# Refining a minibinder against an adenosylcobinamide amidohydrolase

A tryptophan stands out at this site on adenosylcobinamide amidohydrolase from Hyphomicrobiales, where a helix with an exposed methionine lies beside loops offering backbone groups and charged side chains. Our starting binder is a helical design of 69 residues. Every structure and outcome here is computed, and no binding has been measured.

Target, possibly one domain of the enzyme: MRQIEYASGQVAEETGAQGTHPQRLPIELSHKPRVLLATFGEPQKMLSWSLTKPGFQVASQVAWIEIRDADLPADQDAEEIIVNRIAAAKLTEAITLITSRDVSRHHVAQVAVEDVVATCVNTVGLANAERIGQRFAPPSTPLGTINTLVHISEPLSGGALVEAITIAAQARTTAILDSRVSRSGVAITGTGTDCIVVAAPPGGSVRFAGLHTAIGEAIGAAVYHAMRDGIATWLQDTETMRLAVRVES

Starting binder: MTEEEESKKRIKIIAPIAEEYYEKGILDGDMFGALMMFFPEEKEVIKEAQSIYNKTGDINKVQEYFKSV

Predicted complex (target, then binder):
Amino acid sequence: MRQIEYASGQVAEETGAQGTHPQRLPIELSHKPRVLLATFGEPQKMLSWSLTKPGFQVASQVAWIEIRDADLPADQDAEEIIVNRIAAAKLTEAITLITSRDVSRHHVAQVAVEDVVATCVNTVGLANAERIGQRFAPPSTPLGTINTLVHISEPLSGGALVEAITIAAQARTTAILDSRVSRSGVAITGTGTDCIVVAAPPGGSVRFAGLHTAIGEAIGAAVYHAMRDGIATWLQDTETMRLAVRVES
Amino acid sequence: MTEEEESKKRIKIIAPIAEEYYEKGILDGDMFGALMMFFPEEKEVIKEAQSIYNKTGDINKVQEYFKSV
């Protein structure tokens, strides 16, 4: 059984999972009002579908930006407001992840498999829940999302980054299914506006990140456990409303 | 019971939940979204409550709105 280290809130320099070293955390997390910022000590190769820097990128920062409806007047262009806020915060070089979830409710999981280390940081909001392949009707209100950063200690090729994002997506979905979250009696698999960022050191020598590899196992486990923790926090936070629905029924 | 009476019953359940979440410091956009997901019949009322909260930051104005509907 692989060992897993969890840290809620700010990730400090800690020992943890199998093969850990006190100073091996790749990410300095800082939390400011409405912003969670993950900073790497050197530029990383990244892949995501984030709003501001989609596709293959080289970046040193990933930022979760908490947006509230008061920040987005209904008669104005929401994307323009978000982009301007990113610029004002001097985050134009970061990969940005937009959420309505309080960013203090983030989770961190780190997993070592052999000499490979994966670190996941996420925020989990499950309002706007969806089932893969079966959109809800009437359309859900787009107020929830799951935003995930997973870093792997190995230098991945472009193809391996593509494979790694699929591993992260599988792990996220599996964690939701194993948690048995449903909407209107239907098991959900995600939310409508989820995003995943995969990050790896510069270079490109590693070509594979599949389920059968140490890399794929580490990514999958780190994402799975951060997701299970995020879902548990969300279930705790929503307990009163969930119980109230059962009594009303 | 009429739809109006059932709506008022649901709102009487929703209002204290919003207050509790405000007091716990966890009343964010995802929590308003969760209220809409769990009480879909009151989606428009909850959206207006959220709009009021976003504009004012004042849970008392949200509660006044809930009582008015």
């Amino acid at each position: 059984m692989r060992q897993i280290e969890y840290a809620s809130g700010q990730v400090a320099e800690e020992t943890g999972a199998q093969g850990t070293h006190p100073q091996r955390l790749p990410i300095e997390l800082s939390h400011k009002p409405r912003v969670l910022l993950a900073t790497f000590g050197e530029p990383q190769k990244m892949l995501s579908w984030s709003l501001t820097k989609p596709g293959f990128q080289v970046a040193s920062q990933v930022a979760w930006i908490e947006i509230r409806d008061a920040d987005l007047p209904a008669d104005q262009d929401a994307e323009e407001i978000i982009v301007n806020r990113i610029a004002a915060a001097k985050l134009t070089e970061a990969i940005t992840l937009i959420t309505s979830r309080d960013v203090s409710r983030h989770h961190v999981a780190q997993v070592a498999v052999e000499d490979v280390v994966a670190t996941c940081v996420n925020t989990v909001g499950l309002a706007n829940a969806e089932r893969i392949g079966q959109r809800f009707a009437p359309p859900s209100t787009p107020l929830g999302t799951i935003n995930t950063l997973v870093h792997i200690s190995e230098p991945l090729s472009g193809g391996a980054l593509v494979e790694a994002i699929t591993i992260a997506a599988q792990a996220r979905t599996t964690a939701i299914l194993d948690s048995r979250v449903s909407r209107s009696g239907v098991a959900i698999t995600g939310t409508g506006t989820d995003c995943i960022v995969v990050a790896a050191p510069p270079g490109g020598s590693v070509r594979f990140a599949g389920l059968h590899t140490a890399i794929g196992e580490a990514i999958g486990a780190a994402v799975y456990h951060a997701m299970r923790d995020g879902i548990a926090t969300w279930l705790q936070d929503t307990e009163t409303m969930r119980l109230a629905v059962r009594v009303e029924s | 019971m009429t739809e109006e009476e059932e709506s008022k019953k649901r709102i009487k359940i929703i209002a204290p939940i919003a207050e509790e979440y405000y007091e716990k410091g966890i009343l964010d956009g995802d929590m308003f979204g969760a209220l809409m997901m769990f009480f879909p019949e009151e989606k428009e009322v909850i959206k207006e409550a959220q709009s009021i909260y976003n504009k004012t930051g004042d849970i008392n104005k949200v509660q006044e709105y809930f009582k008015s509907v």

The binder's first two helices lie against the target helix bearing Trp234 and Met241. The binder loop between them meets the target's Arg101, and the third helix approaches the target's Ala70. Each candidate makes one binder edit to the reference, the best design so far.

## 1. Q50M

Gln50, in the binder's third helix, only grazes the target's Asp69. Changing it to methionine is predicted to be advantageous, and this candidate becomes the reference. Met50 rests against Asp69, while the binder's Tyr21 gains contact with the target's Thr240. A flexible, nonpolar side chain probably covers this surface more readily than an amide.

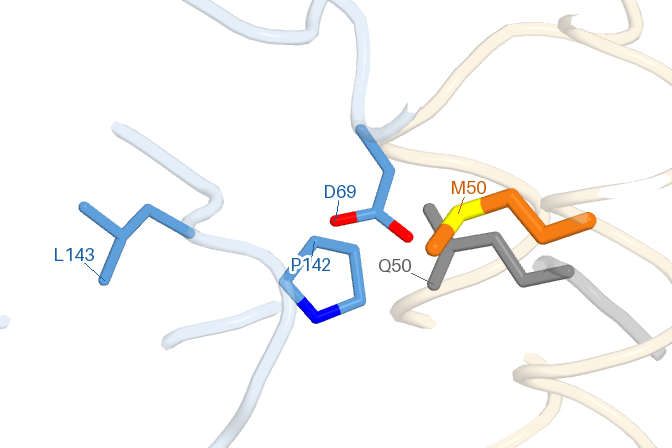
Q50M beside the target's Asp69, Pro142 and Leu143, with the old side chain gray, the new one orange and target residues blue. These views use one predicted model apiece and draw its polar contacts as dashes; a bond that most other predictions lack is treated as absent in the text.

## 2. D30G

The binder's Asp30, early in the second helix, touches the target's Arg101 and Gly125. It hydrogen-bonds to Trp234 and the backbones of Leu126 and Ala127, and its own backbone pairs with that of Ser100. Glycine here is predicted to be severely damaging. Only the Ser100 bond survives, suggesting that the carboxylate anchors the binder by joining several parts of the target.

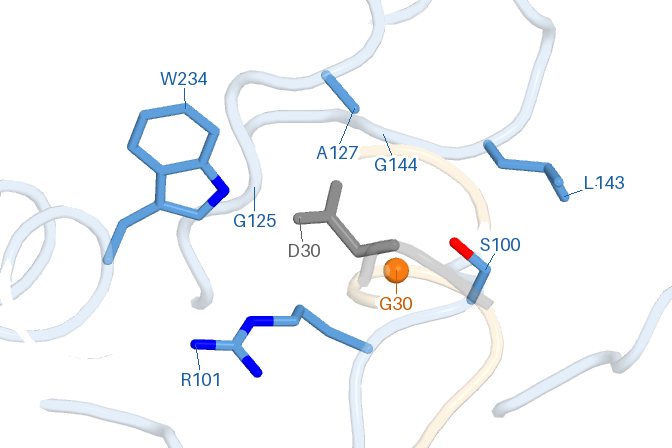
D30G among the target's Ser100, Arg101, Gly125, Ala127 and Trp234.

## 3. A34Q

Ala34, in the binder's second helix, sits against the target's Met241. The prediction for glutamine is severe damage, with no reliable bound arrangement. There is probably too little room here for a longer, polar side chain.

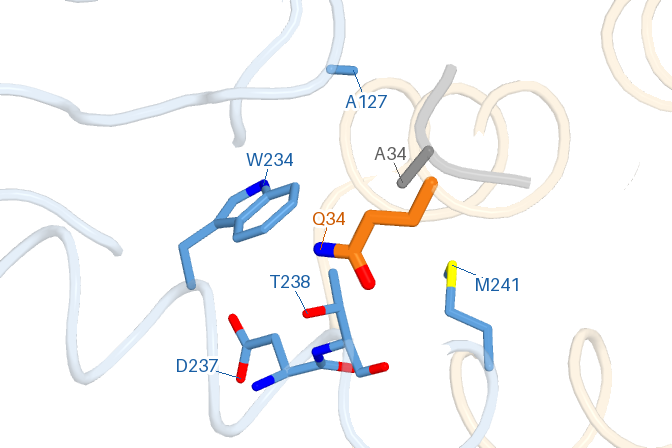
A34Q overlaid on the reference pose, near the target's Trp234, Thr238 and Met241.

## 4. G33Y

The neighboring binder residue, Gly33, just brushes the target's Ala127. Tyrosine is predicted to be very damaging, leaving the binder's placement uncertain. Glycine likely lets the second helix approach the target's loops more closely than a ring would allow.

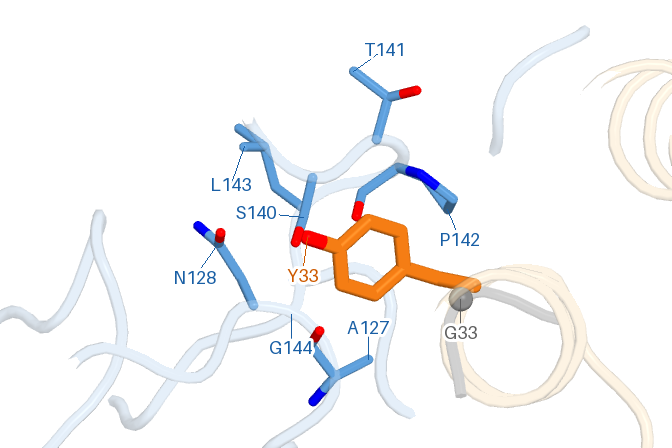
G33Y overlaid on the reference pose, near the target's Ala127, Thr141 and Leu143.

## 5. K43F

Lys43, in the binder's third helix, hydrogen-bonds to the backbone of the target's Pro139. Phenylalanine is predicted to be tolerated, with no clear gain, so the reference stays. The ring leans on Pro139, while the binder's Asp30 loses its bond to the target's Leu126. The new packing may offset the lost bonds.

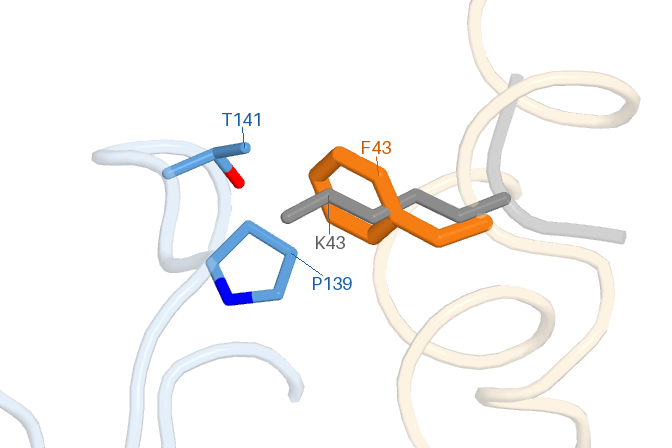
K43F beside the target's Pro139 and Thr141.

## 6. D30T

Threonine replaces the binder's Asp30, which bonds to the target's Trp234 and the backbones of Ser100, Leu126 and Ala127. This is predicted to be severely damaging, and no dependable complex emerges. Polarity alone seems insufficient: a hydroxyl lacks the charge and reach of a carboxylate.

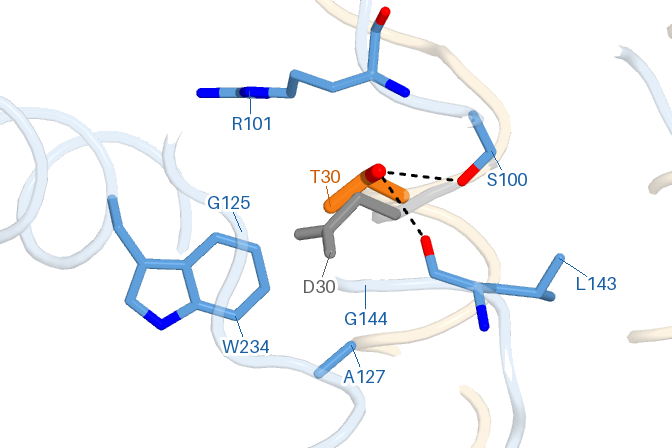
D30T among the target's Ser100, Arg101, Ala127 and Trp234.

## 7. M36H

In the reference, Met36 of the binder's second helix makes only glancing contact with the target's Thr141. Histidine is predicted to be damaging. It settles against the target's Ser140 instead, a shift that does not clearly explain the decline.

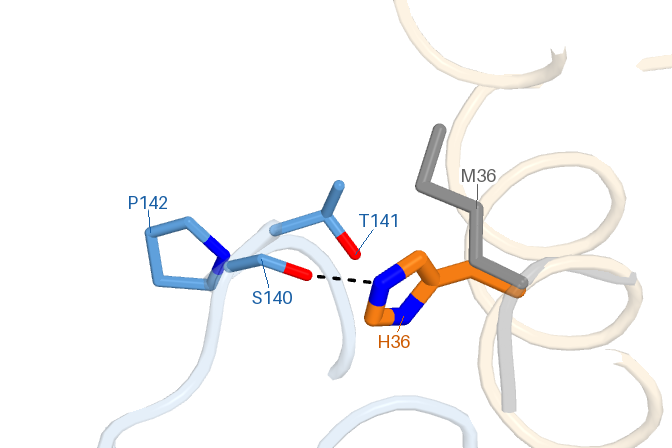
M36H beside the target's Ser140, Thr141 and Pro142.

## 8. D28W

Asp28, in the binder loop before the second helix, lies against the target's Arg101 and Asp102. It forms a salt bridge with the former and a hydrogen bond to the latter's backbone. Tryptophan is predicted to do severe damage.

The ring touches both residues but makes neither polar interaction. The binder's Gly29 also loses its bond to Ser100, and Asp30 loses its hold on Gly125 and Leu126. Although the binder's Asn54 gains contact with Ala70, the loop appears to depend on Asp28 for its alignment.

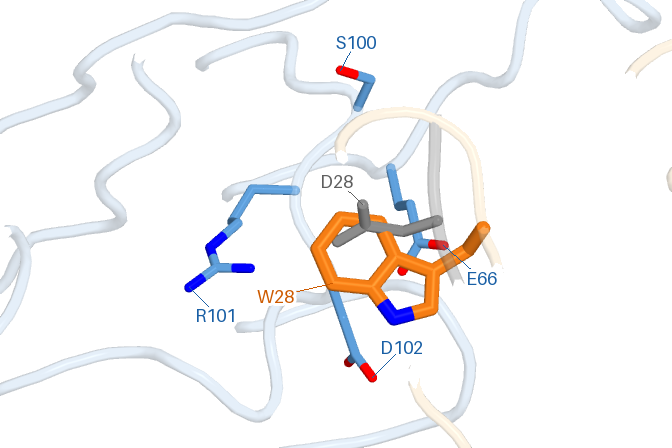
D28W near the target's Ser100, Arg101 and Asp102.

## 9. D30M

This candidate puts methionine in place of the binder's Asp30, between the target's Arg101, Gly125 and Trp234. The edit is predicted to be highly damaging, and the binder's position becomes unreliable. A largely nonpolar chain presumably leaves the pocket's hydrogen-bond donors without a good partner.

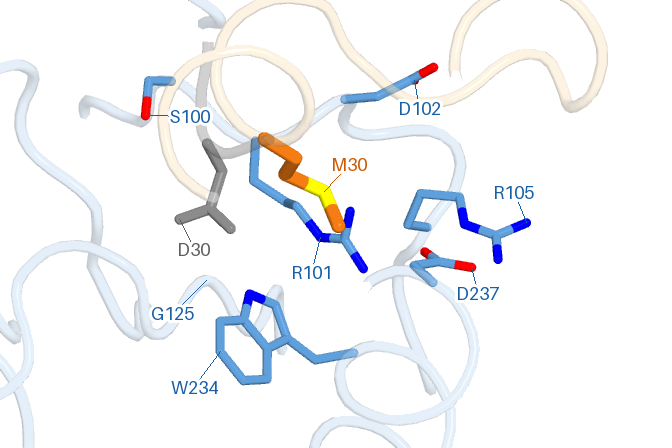
D30M overlaid on the reference pose, near the target's Arg101, Gly125 and Trp234.

## 10. D30K

Lysine reverses the charge of the binder's Asp30, which touches the target's Arg101 and bonds to Trp234 and nearby backbone. Severe damage is predicted, with no convincing bound structure. Lysine is long, positive and itself a donor, all likely mismatches for a pocket that accommodates aspartate.

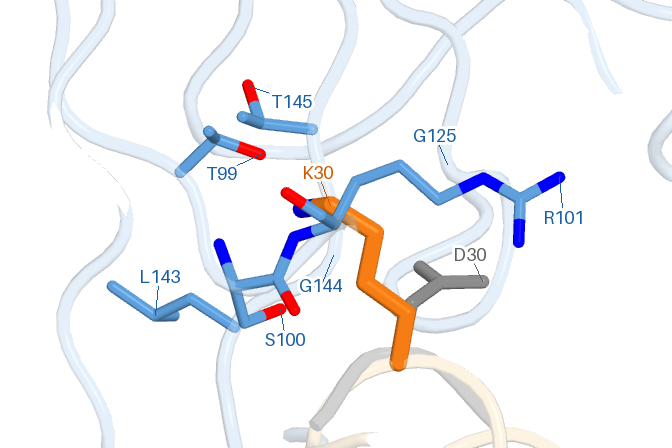
D30K overlaid on the reference pose, near the target's Ser100, Arg101 and Gly125.

## 11. N54D

Asn54, in the binder's third helix, rests on the target's Arg68 in the current reference. Aspartate is predicted to be advantageous, so the reference now carries Q50M and N54D. Asp54 touches Arg68 and Ala70 and hydrogen-bonds to the backbones of Asp69 and Ala70. Ala70 is helical, and exposed backbone NH groups at the start of a helix suit a carboxylate, which may explain the gain.

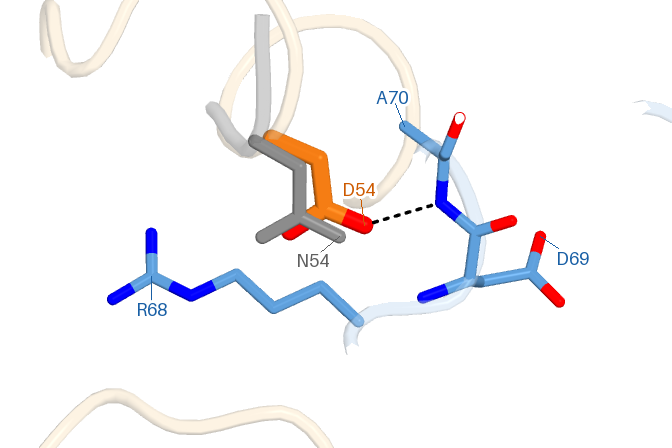
N54D beside the target's Arg68, Asp69 and Ala70.

## 12. M37L

Met37, in the binder's second helix, contacts the target's Ala127, Arg183 and Trp234. Leucine is predicted to be tolerated but brings no improvement, and it is not kept. Leu37 retains only Arg183. Possibly in compensation, the binder's Asp30 gains contact with the target's Gly144, and its Met31 with Met241.

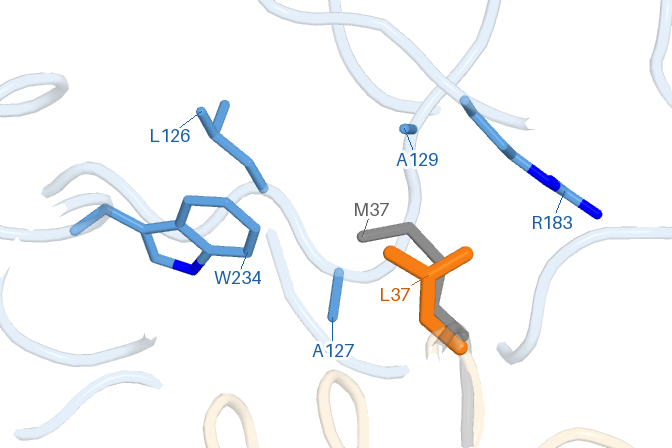
M37L among the target's Ala127, Arg183 and Trp234.

## 13. Y21Q

Tyr21, in the binder's first helix, lies on the target's Thr240 and Met241 and hydrogen-bonds to the backbones of Asp237 and Met241. The prediction is that glutamine is advantageous, and Y21Q joins the reference. Gln21 keeps only the Asp237 bond and the Met241 packing, while the binder's Met31 also reaches Met241. Removing the bulky ring may let the helices settle together better.

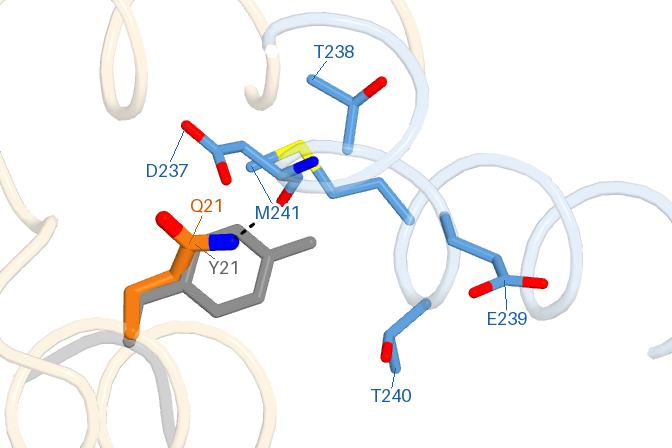
Y21Q near the target's Asp237, Thr240 and Met241.

## 14. G33L

Leucine replaces the binder's Gly33, which lightly touches the target's Ala127. The result is predicted to be severely damaging, with no trustworthy placement of the binder. Since aromatic and aliphatic side chains fare alike here, lack of space is the likeliest cause.

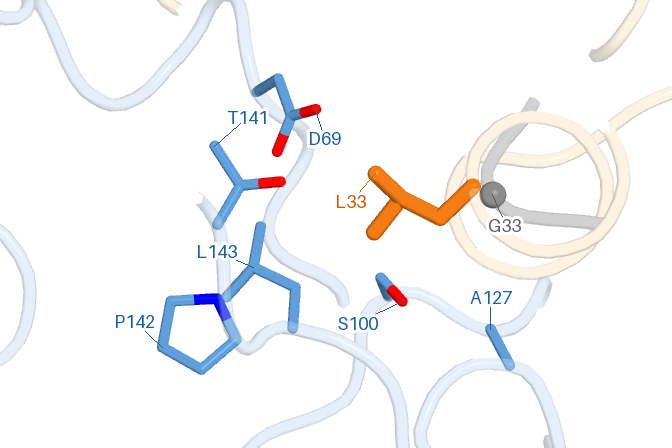
G33L among the target's Ala127, Thr141, Pro142 and Leu143.

## 15. R10Y

Arg10, in the binder's first helix, lies against the target's Glu248. Tyrosine is predicted to be highly damaging, and the complex is no longer modelled with confidence. Losing a positive charge beside the glutamate may contribute, but this one contact does not account for so large an effect.

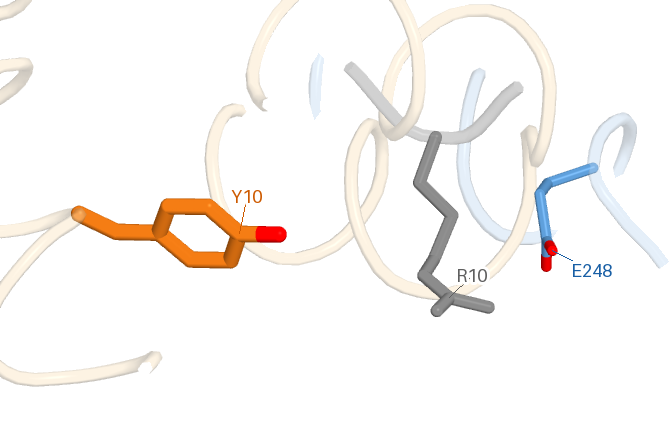
R10Y overlaid on the reference pose, beside the target's Glu248.

## 16. Q21V

The binder's Gln21 bonds to the backbone of the target's Asp237 and rests on Met241. Valine is predicted to be tolerated, a neutral result that leaves glutamine in place. Val21 only skims both residues, and the binder's Glu6 no longer sits near the like-charged Glu248 of the target. Shedding tyrosine's bulk may therefore matter more than keeping the hydrogen bond.

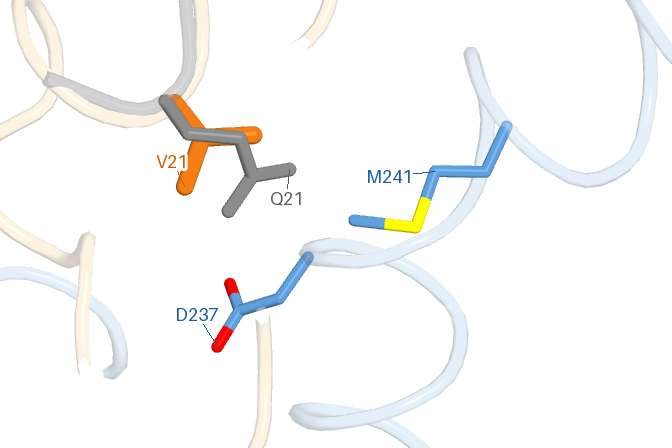
Q21V beside the target's Asp237 and Met241.

## 17. D28I

Isoleucine replaces the binder's Asp28, which pairs with the target's Arg101 and bonds to the Asp102 backbone. The predicted effect is severely damaging. Ile28 touches both residues without either polar interaction, and the binder's Gly29 and Asp30 each lose a backbone bond to Ser100. The binder's Glu6 is no longer close to the target's Glu248, but this relief seems minor. As with tryptophan, packing apparently cannot replace the carboxylate.

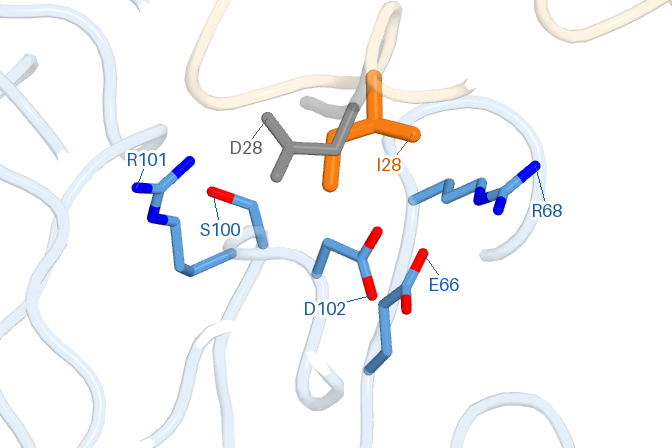
D28I near the target's Ser100, Arg101 and Asp102.

## The resulting design

The best design combines Y21Q, Q50M and N54D. It is predicted to be a large improvement on the start, with a confidently modelled interface.

Final binder: MTEEEESKKRIKIIAPIAEEQYEKGILDGDMFGALMMFFPEEKEVIKEAMSIYDKTGDINKVQEYFKSV

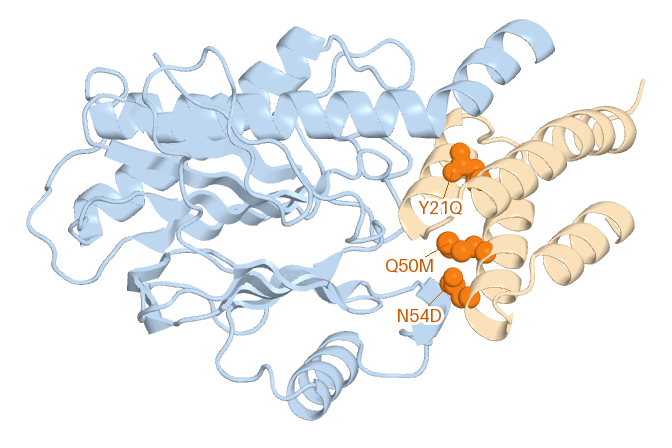
The whole final complex, with the target pale blue, the binder pale orange and the side chains changed from the start as orange spheres.

## What this target wants

The predictions favor two aspartates at the binder's polar core: Asp28 facing the target's Arg101, and Asp30 joining Trp234 to the backbone of Leu126 and Ala127. Every replacement tried at either position is predicted to be severely damaging. They also favor keeping Gly33 and Ala34 small and retaining Arg10 beside the target's Glu248.

The binder's Ile17, Met31, Leu35 and Phe38 supply nonpolar packing around the target's Met241, though no edit tests them. Nearby, position 21 does better with glutamine or valine than with tyrosine. In the third helix, the predictions favor methionine at 50 and aspartate at 54 against the target stretch from Arg68 to Ala70.

Leucine at binder position 37 and phenylalanine at 43 make little predicted difference. The edits to avoid are histidine at 36, tyrosine at 10, added bulk at 33 or 34, and loss of either core carboxylate.